The starting design was a small helical protein of 82 residues, set against a PhnB-like domain-containing protein from Bacilli. Its third and fourth helices lay across the target's strands and loops.

Target: MIMPYINFDGDCEEAFLWYAKIFNGKIEHMAKYGDIPENSNSPMTVEQKRKVMHAQLMLTETGGISGADAILPIEKGGVISIHAHLTSEALAQKVFSALSEGGTVLGALATNPPPDDSGVSGSVKDKHGITWIISALKST

Starting binder: SEALEKVREEIRKYFADGYSEESLERLYRVAAKELGMSEEELRELVDEHLGHIIRRYRDRDDGRFAAAQMLARYILLLVLNR

Backbone model:
């Protein structure tokens, strides 16, 4: 299985919980710095404790994402999008609308041009900076 | 900083050689020097604080990458906070 690994700059947990709710997905693993036992010789700030060391989220039965919060600064890219092909048009509309909250719609979820007009697709950059392509076959 | 760059370089080598014991030893040696502690002290600190989490991932098929990432990021955090 190939899975995107996403670096966040502090919002990994918030994003993963949000995606889990949107996709009705399952966080398989999430390890945070705050899960480390207290040691008087190595205190962490509240901000450091909330950061994610590693997380994996299954978005559909066959695919998901991994990620963490980077300790050093990151550069946000724009070349890669995550393509989620969903099981129904109704689910695609629900997921697309939710991801669009606070984000930027790059292409409205709409019927594809012929000859692929049995499906819908759309693209959105969400409020956490992740670009999605959402698609499904149309209802008949 | 220079300390972060030295540790990042050893982390890069550790990932590049497939998480060998030899490269892990070099990583600990370099990081311990930058932190002003012995290698044994650093190993004990990492094991005490992170060992149970890392062991959960190391025995999984492709979990070695996740374990290595958590170890590397924790060491980087220690160097950042020194």
């Amino acid at each position: 299985m190939i899975m995107p690994y996403i670096n966040f700059d502090g919002d990994c947990e918030e994003a993963f919980l949000w995606y889990a709710k949107i996709f009705n997905g399952k966080i398989e693993h999430m390890a945070k710095y705050g899960d480390i036992p207290e040691n008087s010789n190595s205190p962490m700030t509240v901000e450091q404790k909330r950061k994610v060391m590693h997380a994996q989220l299954m978005l559909t039965e066959t695919g998901g994402i991994s990620g963490a919060d980077a300790i050093l600064p990151i550069e946000k890219g724009g070349v890669i999008s995550i393509h989620a092909h969903l099981t129904s048009e109704a689910l695609a509309q629900k997921v697309f609308s939710a991801l669009s909250e606070g984000g930027t719609v790059l292409g409205a979820l709409a019927t594809n041009p012929p000859p692929d007009d049995s499906g819908v697709s759309g693209s959105v950059k969400d409020k956490h900076g992740i670009t999605w392509i959402i698609s499904a076959l149309k209802s008949t | 900083s220079e300390a972060l760059e030295k540790v990042r370089e050893e982390i890069r080598k550790y990932f590049a050689d497939g998480y060998s014991e030899e490269s892990l030893e070099r990583l600990y040696r370099v990081a311990a020097k930058e932190l002003g502690m012995s290698e044994e002290e650093l190993r004990e600190l990492v094991d005490e604080h992170l060992g149970h989490i890392i062991r959960r991932y190391r025995d999984r098929d492709d979990g070695r990458f996740a374990a290595a990432q958590m170890l590397a990021r924790y060491i980087l955090l220690l160097v950042l906070n020194r």

On the binder's third helix, H49 and L50 rested on target I36, while Y57 lay against target H29 and H54. The fourth helix set F65 on target Y5, M70 on target M53 and H54, and Y74 on target I36. Binder R73 hydrogen-bonded to target Y5 and N7, and N81 to target Q48.

All the structures here were predicted, and every verdict on binding was computed from them, not measured. Each mutant was built on the best design so far, called the reference, and compared with it.

The first mutant swapped L to M at position 76, and its predicted affinity matched the reference. This leucine on the fourth helix had only grazed target I71, whereas methionine settled against both I71 and L72. A flexible, greasy side chain suits that hydrophobic patch, but the extra contact brought no clear benefit, so leucine stayed.

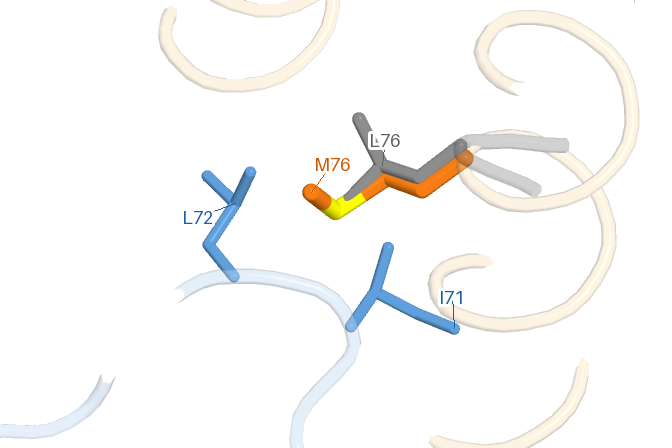
L to M at binder position 76 near target I71 and L72, with the old side chain gray, the new one orange and target residues blue. Dashes in these pictures mark polar contacts in a single prediction; the text goes by what most predictions agree on, which may be fewer bonds.

Carrying A to V at position 66, the binder was essentially unchanged in predicted binding. Valine leaned on target H54 as alanine had, and binder L76 picked up target L72. There seemed to be room for a little more bulk but no reward for it, and the swap was not kept.

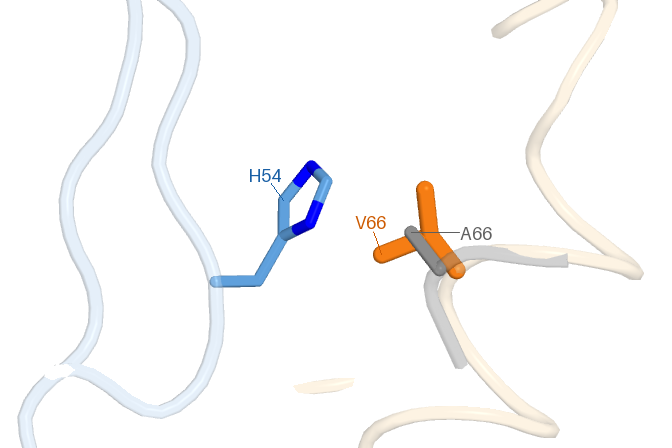
A to V at binder position 66, beside target H54.

Next came Y to S at position 74, which diminished predicted binding. The tyrosine had lain against target I36, and with serine the complex could not be modelled with confidence. A small polar side chain probably could not replace the ring's cover over that hydrophobic loop residue. Tyrosine stayed.

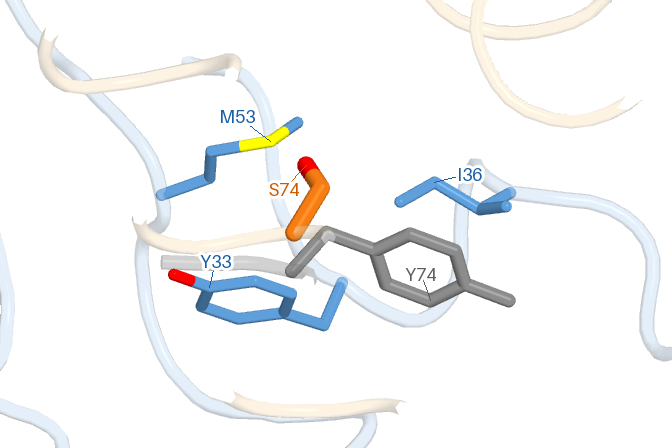
Y to S at binder position 74, with target Y33, I36 and M53.

In the mutant with F to M at position 65, predicted recognition of the target was on a par with the reference. Both side chains rested on target Y5, and binder L76 again reached target L72. Hydrophobic contact seemed sufficient here, with or without a ring. The reference stood.

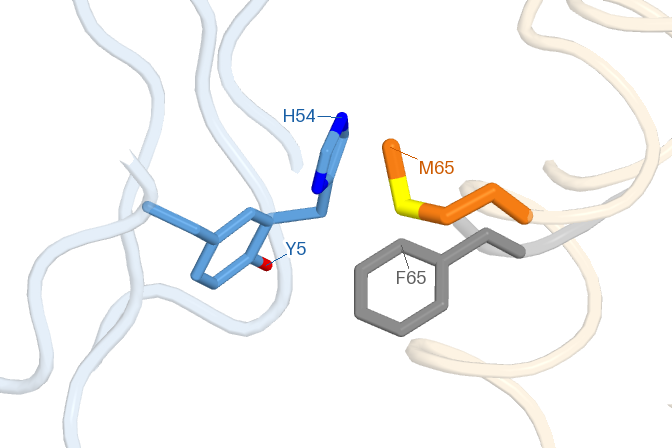
F to M at binder position 65, with target Y5 and H54.

With H to Q at position 49, A to Q at 66 and M to F at 70, predicted affinity fell. The original residues had touched target I36 and N39, H54, and M53 and H54, respectively. No reliable pose emerged for the mutant. Larger side chains may have crowded the target strand carrying H54, but no single swap could be blamed, and all were dropped.

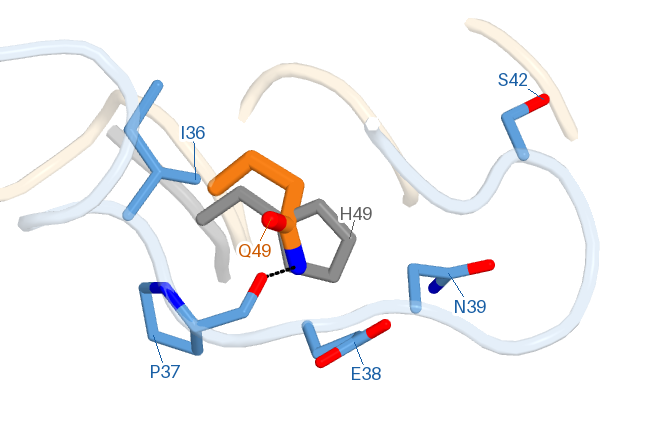
H to Q at binder position 49, with target I36, P37, E38, N39 and S42.

Carrying H to Y at position 49, D to E at 62 and L to M at 77, the binder improved in predicted binding. Histidine had touched target I36 and N39, and the larger tyrosine spread along P37 and E38 as well. In the binder's loop, aspartate had made no lasting contact, while the longer glutamate hydrogen-bonded to target H29 and H54. Methionine kept leucine's place among target Y33, M44, Q48 and I71.

Elsewhere, binder I53 gained target D35 and I36, and Y57 slipped off target H54. The credit could not be divided, and all three swaps entered the new reference.

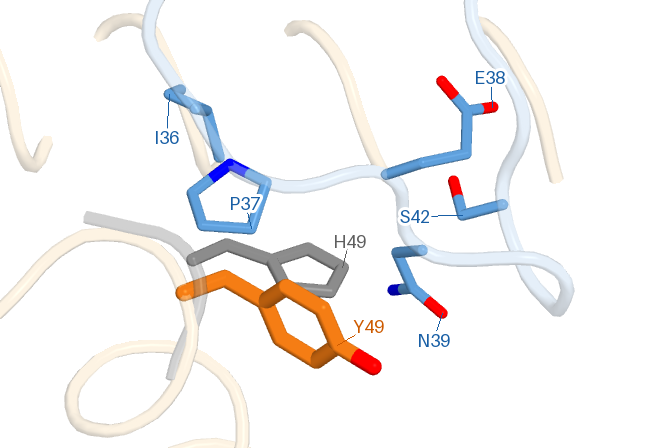
H to Y at binder position 49, with target I36, P37, E38, N39 and S42.

Another mutant combined R to F at position 8, L to M at 50 and M to S at 77, and predicted binding dropped sharply. R8, on the first helix, had lain on target L72, and L50 on target I36 and M53. The new model gave no trustworthy placement. Serine probably left the largely hydrophobic site around target Y33 and M44 unfilled, though the other swaps could have contributed. None was kept.

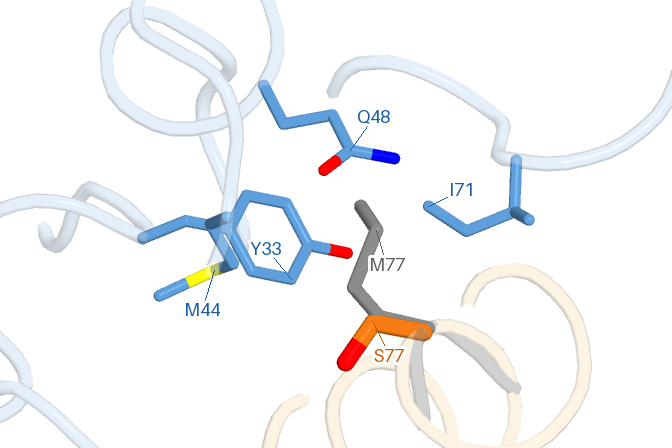
M to S at binder position 77, with the mutant laid onto the earlier design's pose beside target Y33, M44, Q48 and I71.

In the mutant with L to E at position 80, predicted recognition was far better than in the reference. Near the end of the fourth helix, leucine had only brushed target Q48 and I71, and glutamate merely brushed Q48, so local contacts did not explain the gain.

The wider interface shifted, however. Binder R8 hydrogen-bonded to the backbone of target I71, binder I11 met that same residue, and Y57 regained target H54. Binder R73 lost its bonds to target Y5 and the M53 backbone, along with its contact with A68. Perhaps a charged residue at this edge favored a better seating overall. This mutant became the reference.

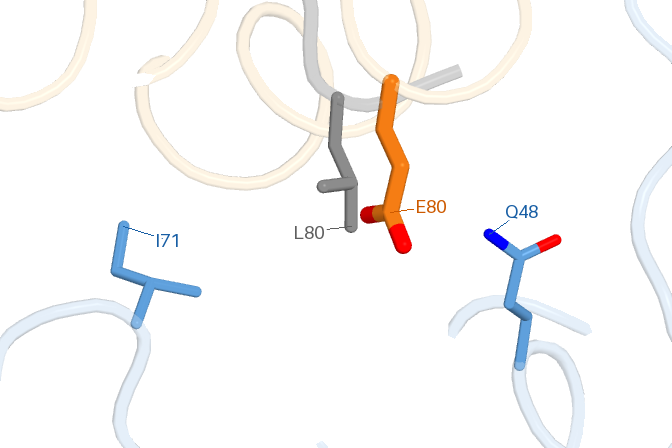
L to E at binder position 80, with target Q48 and I71.

With I to L at position 53, Q to M at 69 and L to R at 76, predicted affinity fell steeply. Binder I53 had sat on target D35 and I36, Q69 had skimmed target Y5 and M53, and L76 had rested on target I71. The mutant could not be placed with confidence. A charge against the hydrophobic I71 was a plausible culprit, but it was not tested alone. The set was discarded.

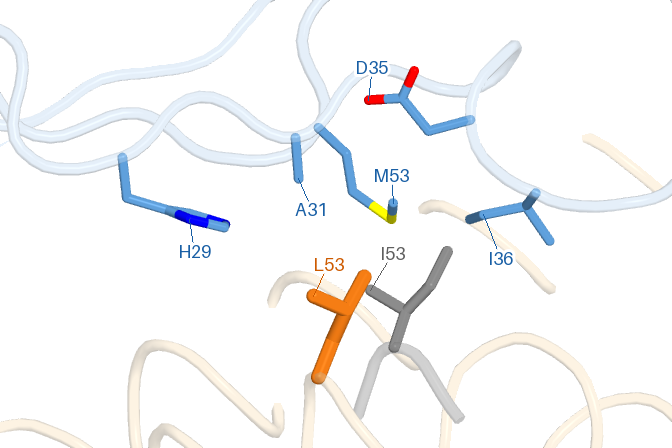
I to L at binder position 53, with target H29, A31, D35, I36 and M53.

Carrying E to P at position 80, the binder was severely impaired in predicted binding. Glutamate had hardly touched target Q48, yet proline left no dependable pose. Proline lacks the backbone hydrogen that a helix uses for bonding, so it may have distorted the turn holding binder N81. Glutamate stayed.

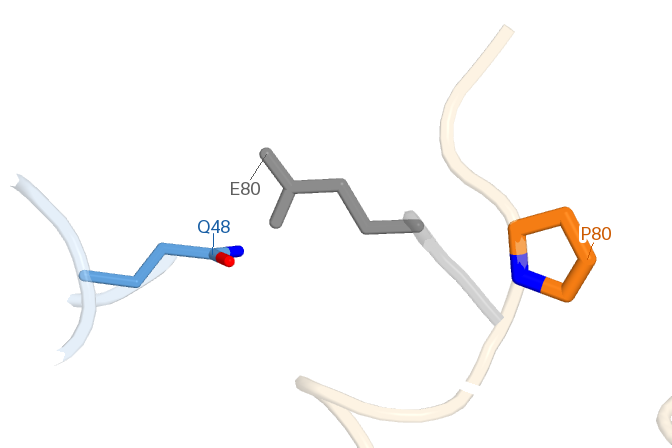
E to P at binder position 80, near target Q48.

Then came R to K at position 73, which enhanced predicted binding. Both side chains lay against target Y33, M53 and I71, but arginine hydrogen-bonded to the backbone of target D69, and lysine to that of M53. Lysine's slimmer tip may have fitted better while its carbon chain preserved the hydrophobic contact. This was the new reference.

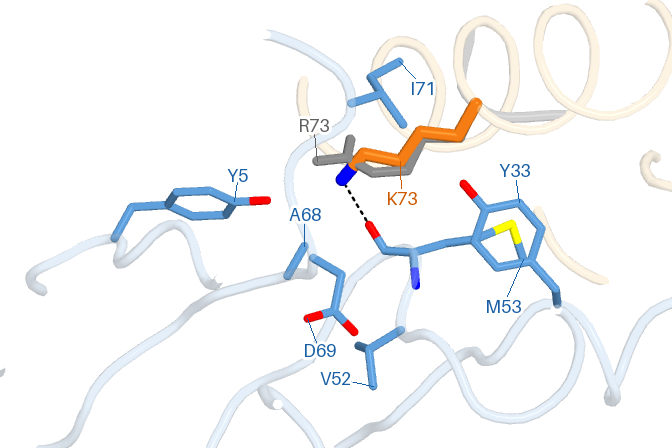
R to K at binder position 73, with target Y33, M53, D69 and I71 among the residues drawn.

In the mutant with R to P at position 60, L to I at 71 and K to R at 73, predicted recognition was about equal to the reference. Proline gave up the binder loop's hydrogen bond and contact with target H29, and neither residue at binder position 71 held onto the target. Arginine returned to the backbone of target D69.

Meanwhile, binder Y49 gained target I36 and Y57 hydrogen-bonded to target H54. These may have offset the losses, or lysine's advantage may have depended on its surroundings. The reference was kept.

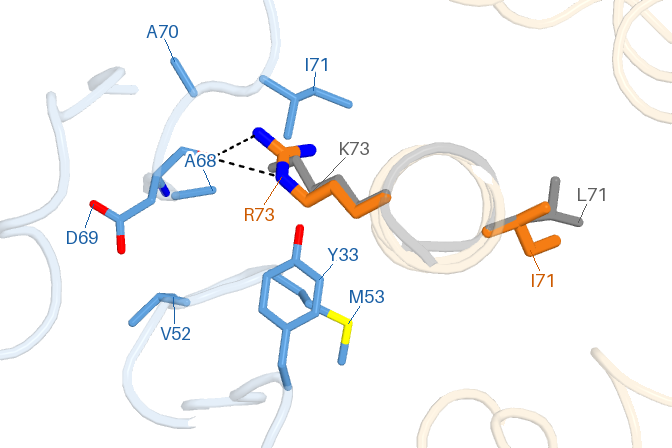
K to R at binder position 73 and L to I at 71, with target Y33, M53, D69 and I71 among the residues drawn.

With I to L at position 53 on its own, predicted affinity held level. Leucine touched target A31 in place of D35 and I36, while binder I11 lost target L72 and R60 lost its bond to target H29. This tolerance suggested that the earlier triple mutant had suffered from its swaps at 69 or 76, or from the combination, although the reference had since changed. Isoleucine stayed.

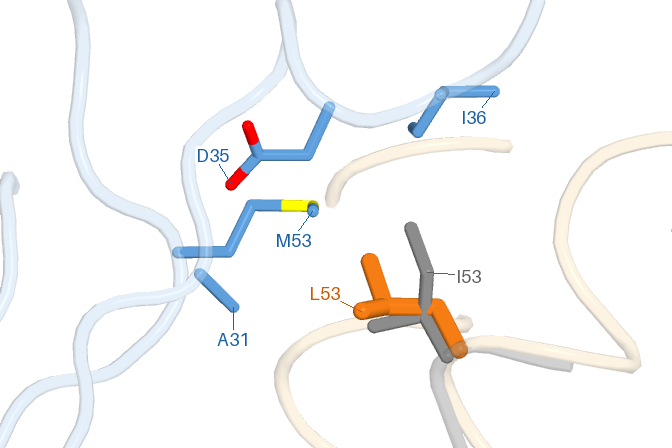
I to L at binder position 53, with target A31, D35, I36 and M53.

Carrying I to V at position 11, the binder showed no real change in predicted binding. The shorter valine only just reached target I71 and L72, where isoleucine had sat snugly. Binder F15, also on the first helix, gained target I71 and perhaps compensated. The swap was not adopted.

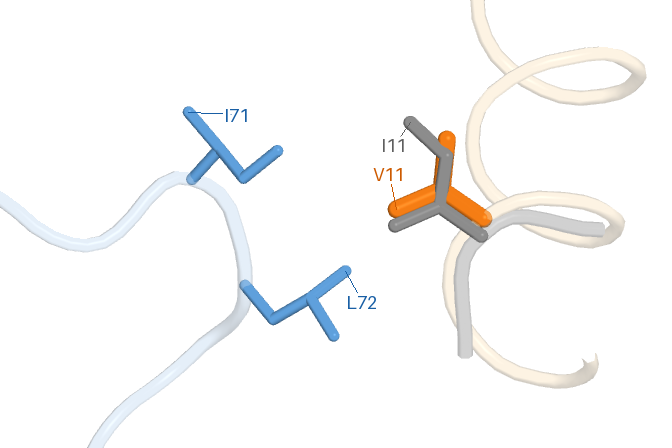
I to V at binder position 11, with target I71 and L72.

Next was R to E at position 55, which left predicted binding much as it was. Neither side chain on this part of the third helix made steady contact with the target, probably explaining why reversing the charge mattered so little. Arginine remained.

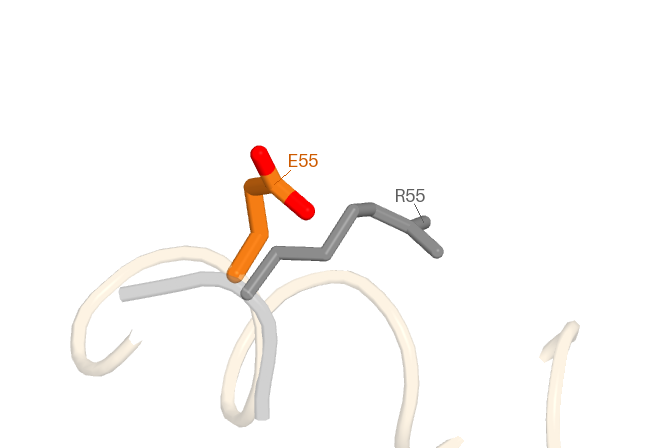
R to E at binder position 55, with no target residue close enough to be drawn.

In the mutant with E to A at position 62, predicted recognition matched the reference. By now glutamate only skimmed target H54 and Q56. Alanine made no lasting contact, and binder M70 picked up target H54. The glutamate's earlier hydrogen bonds were apparently dispensable in this background, but with nothing gained, it stayed.

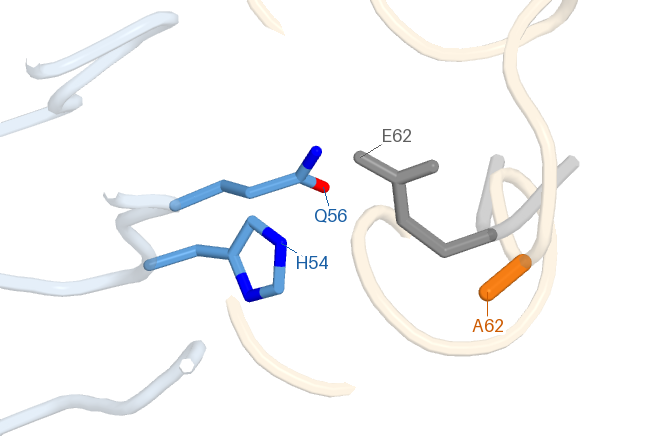
E to A at binder position 62, with target H54 and Q56.

With Q to S at position 69, predicted affinity was retained. Glutamine had grazed target Y5, serine grazed Y5 and M53, and binder M70 again met target H54. Either polar side chain seemed adequate for so light a contact, and the reference stood.

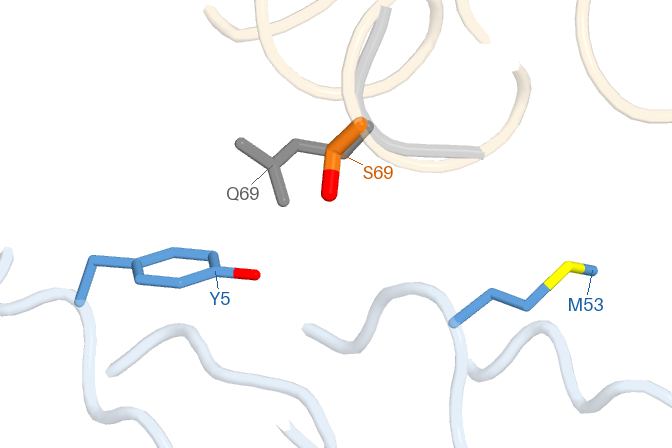
Q to S at binder position 69, with target Y5 and M53.

The best design overall was the mutant that introduced K73, which also carried Y49, E62, M77 and E80. Its interface was modelled with confidence, and it was predicted to bind far better than the start.

Final binder: SEALEKVREEIRKYFADGYSEESLERLYRVAAKELGMSEEELRELVDEYLGHIIRRYRDRDEGRFAAAQMLAKYILMLVENR

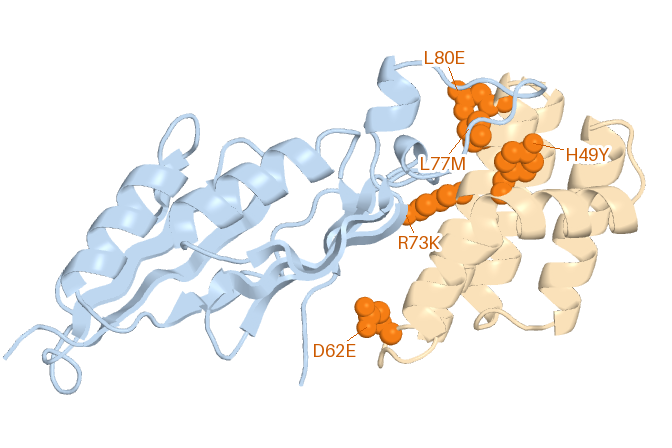
The whole final complex, with the target pale blue, the binder pale orange and side chains that differ from the start as orange spheres.

For this target, the predictions favored broad hydrophobic cover with well-placed polar tips. The target loop from D35 to N39 took binder Y49, L50, I53 and Y74, with the clearest single-swap evidence for keeping a large side chain at 74. Target Y33 and M44 took methionine at binder position 77, where leucine also fitted. Target I71 and L72 were covered by binder I11, F15 and L76, and the strands by Y57, F65, A66 and M70. Lysine was preferred at binder position 73, lying along the hydrophobic surface and bonding to the backbone of target M53, while binder N81 bonded to target Q48 and the P43 backbone.

At the edge, the models strongly favored glutamate over leucine at binder position 80, and tolerated the single swaps tried at 55, 62 and 69. They argued against serine at 74 and proline at 80. Serine at 77, arginine at 76 and bulkier residues at 66 and 70 together also looked worth avoiding, though that evidence came only from combined swaps.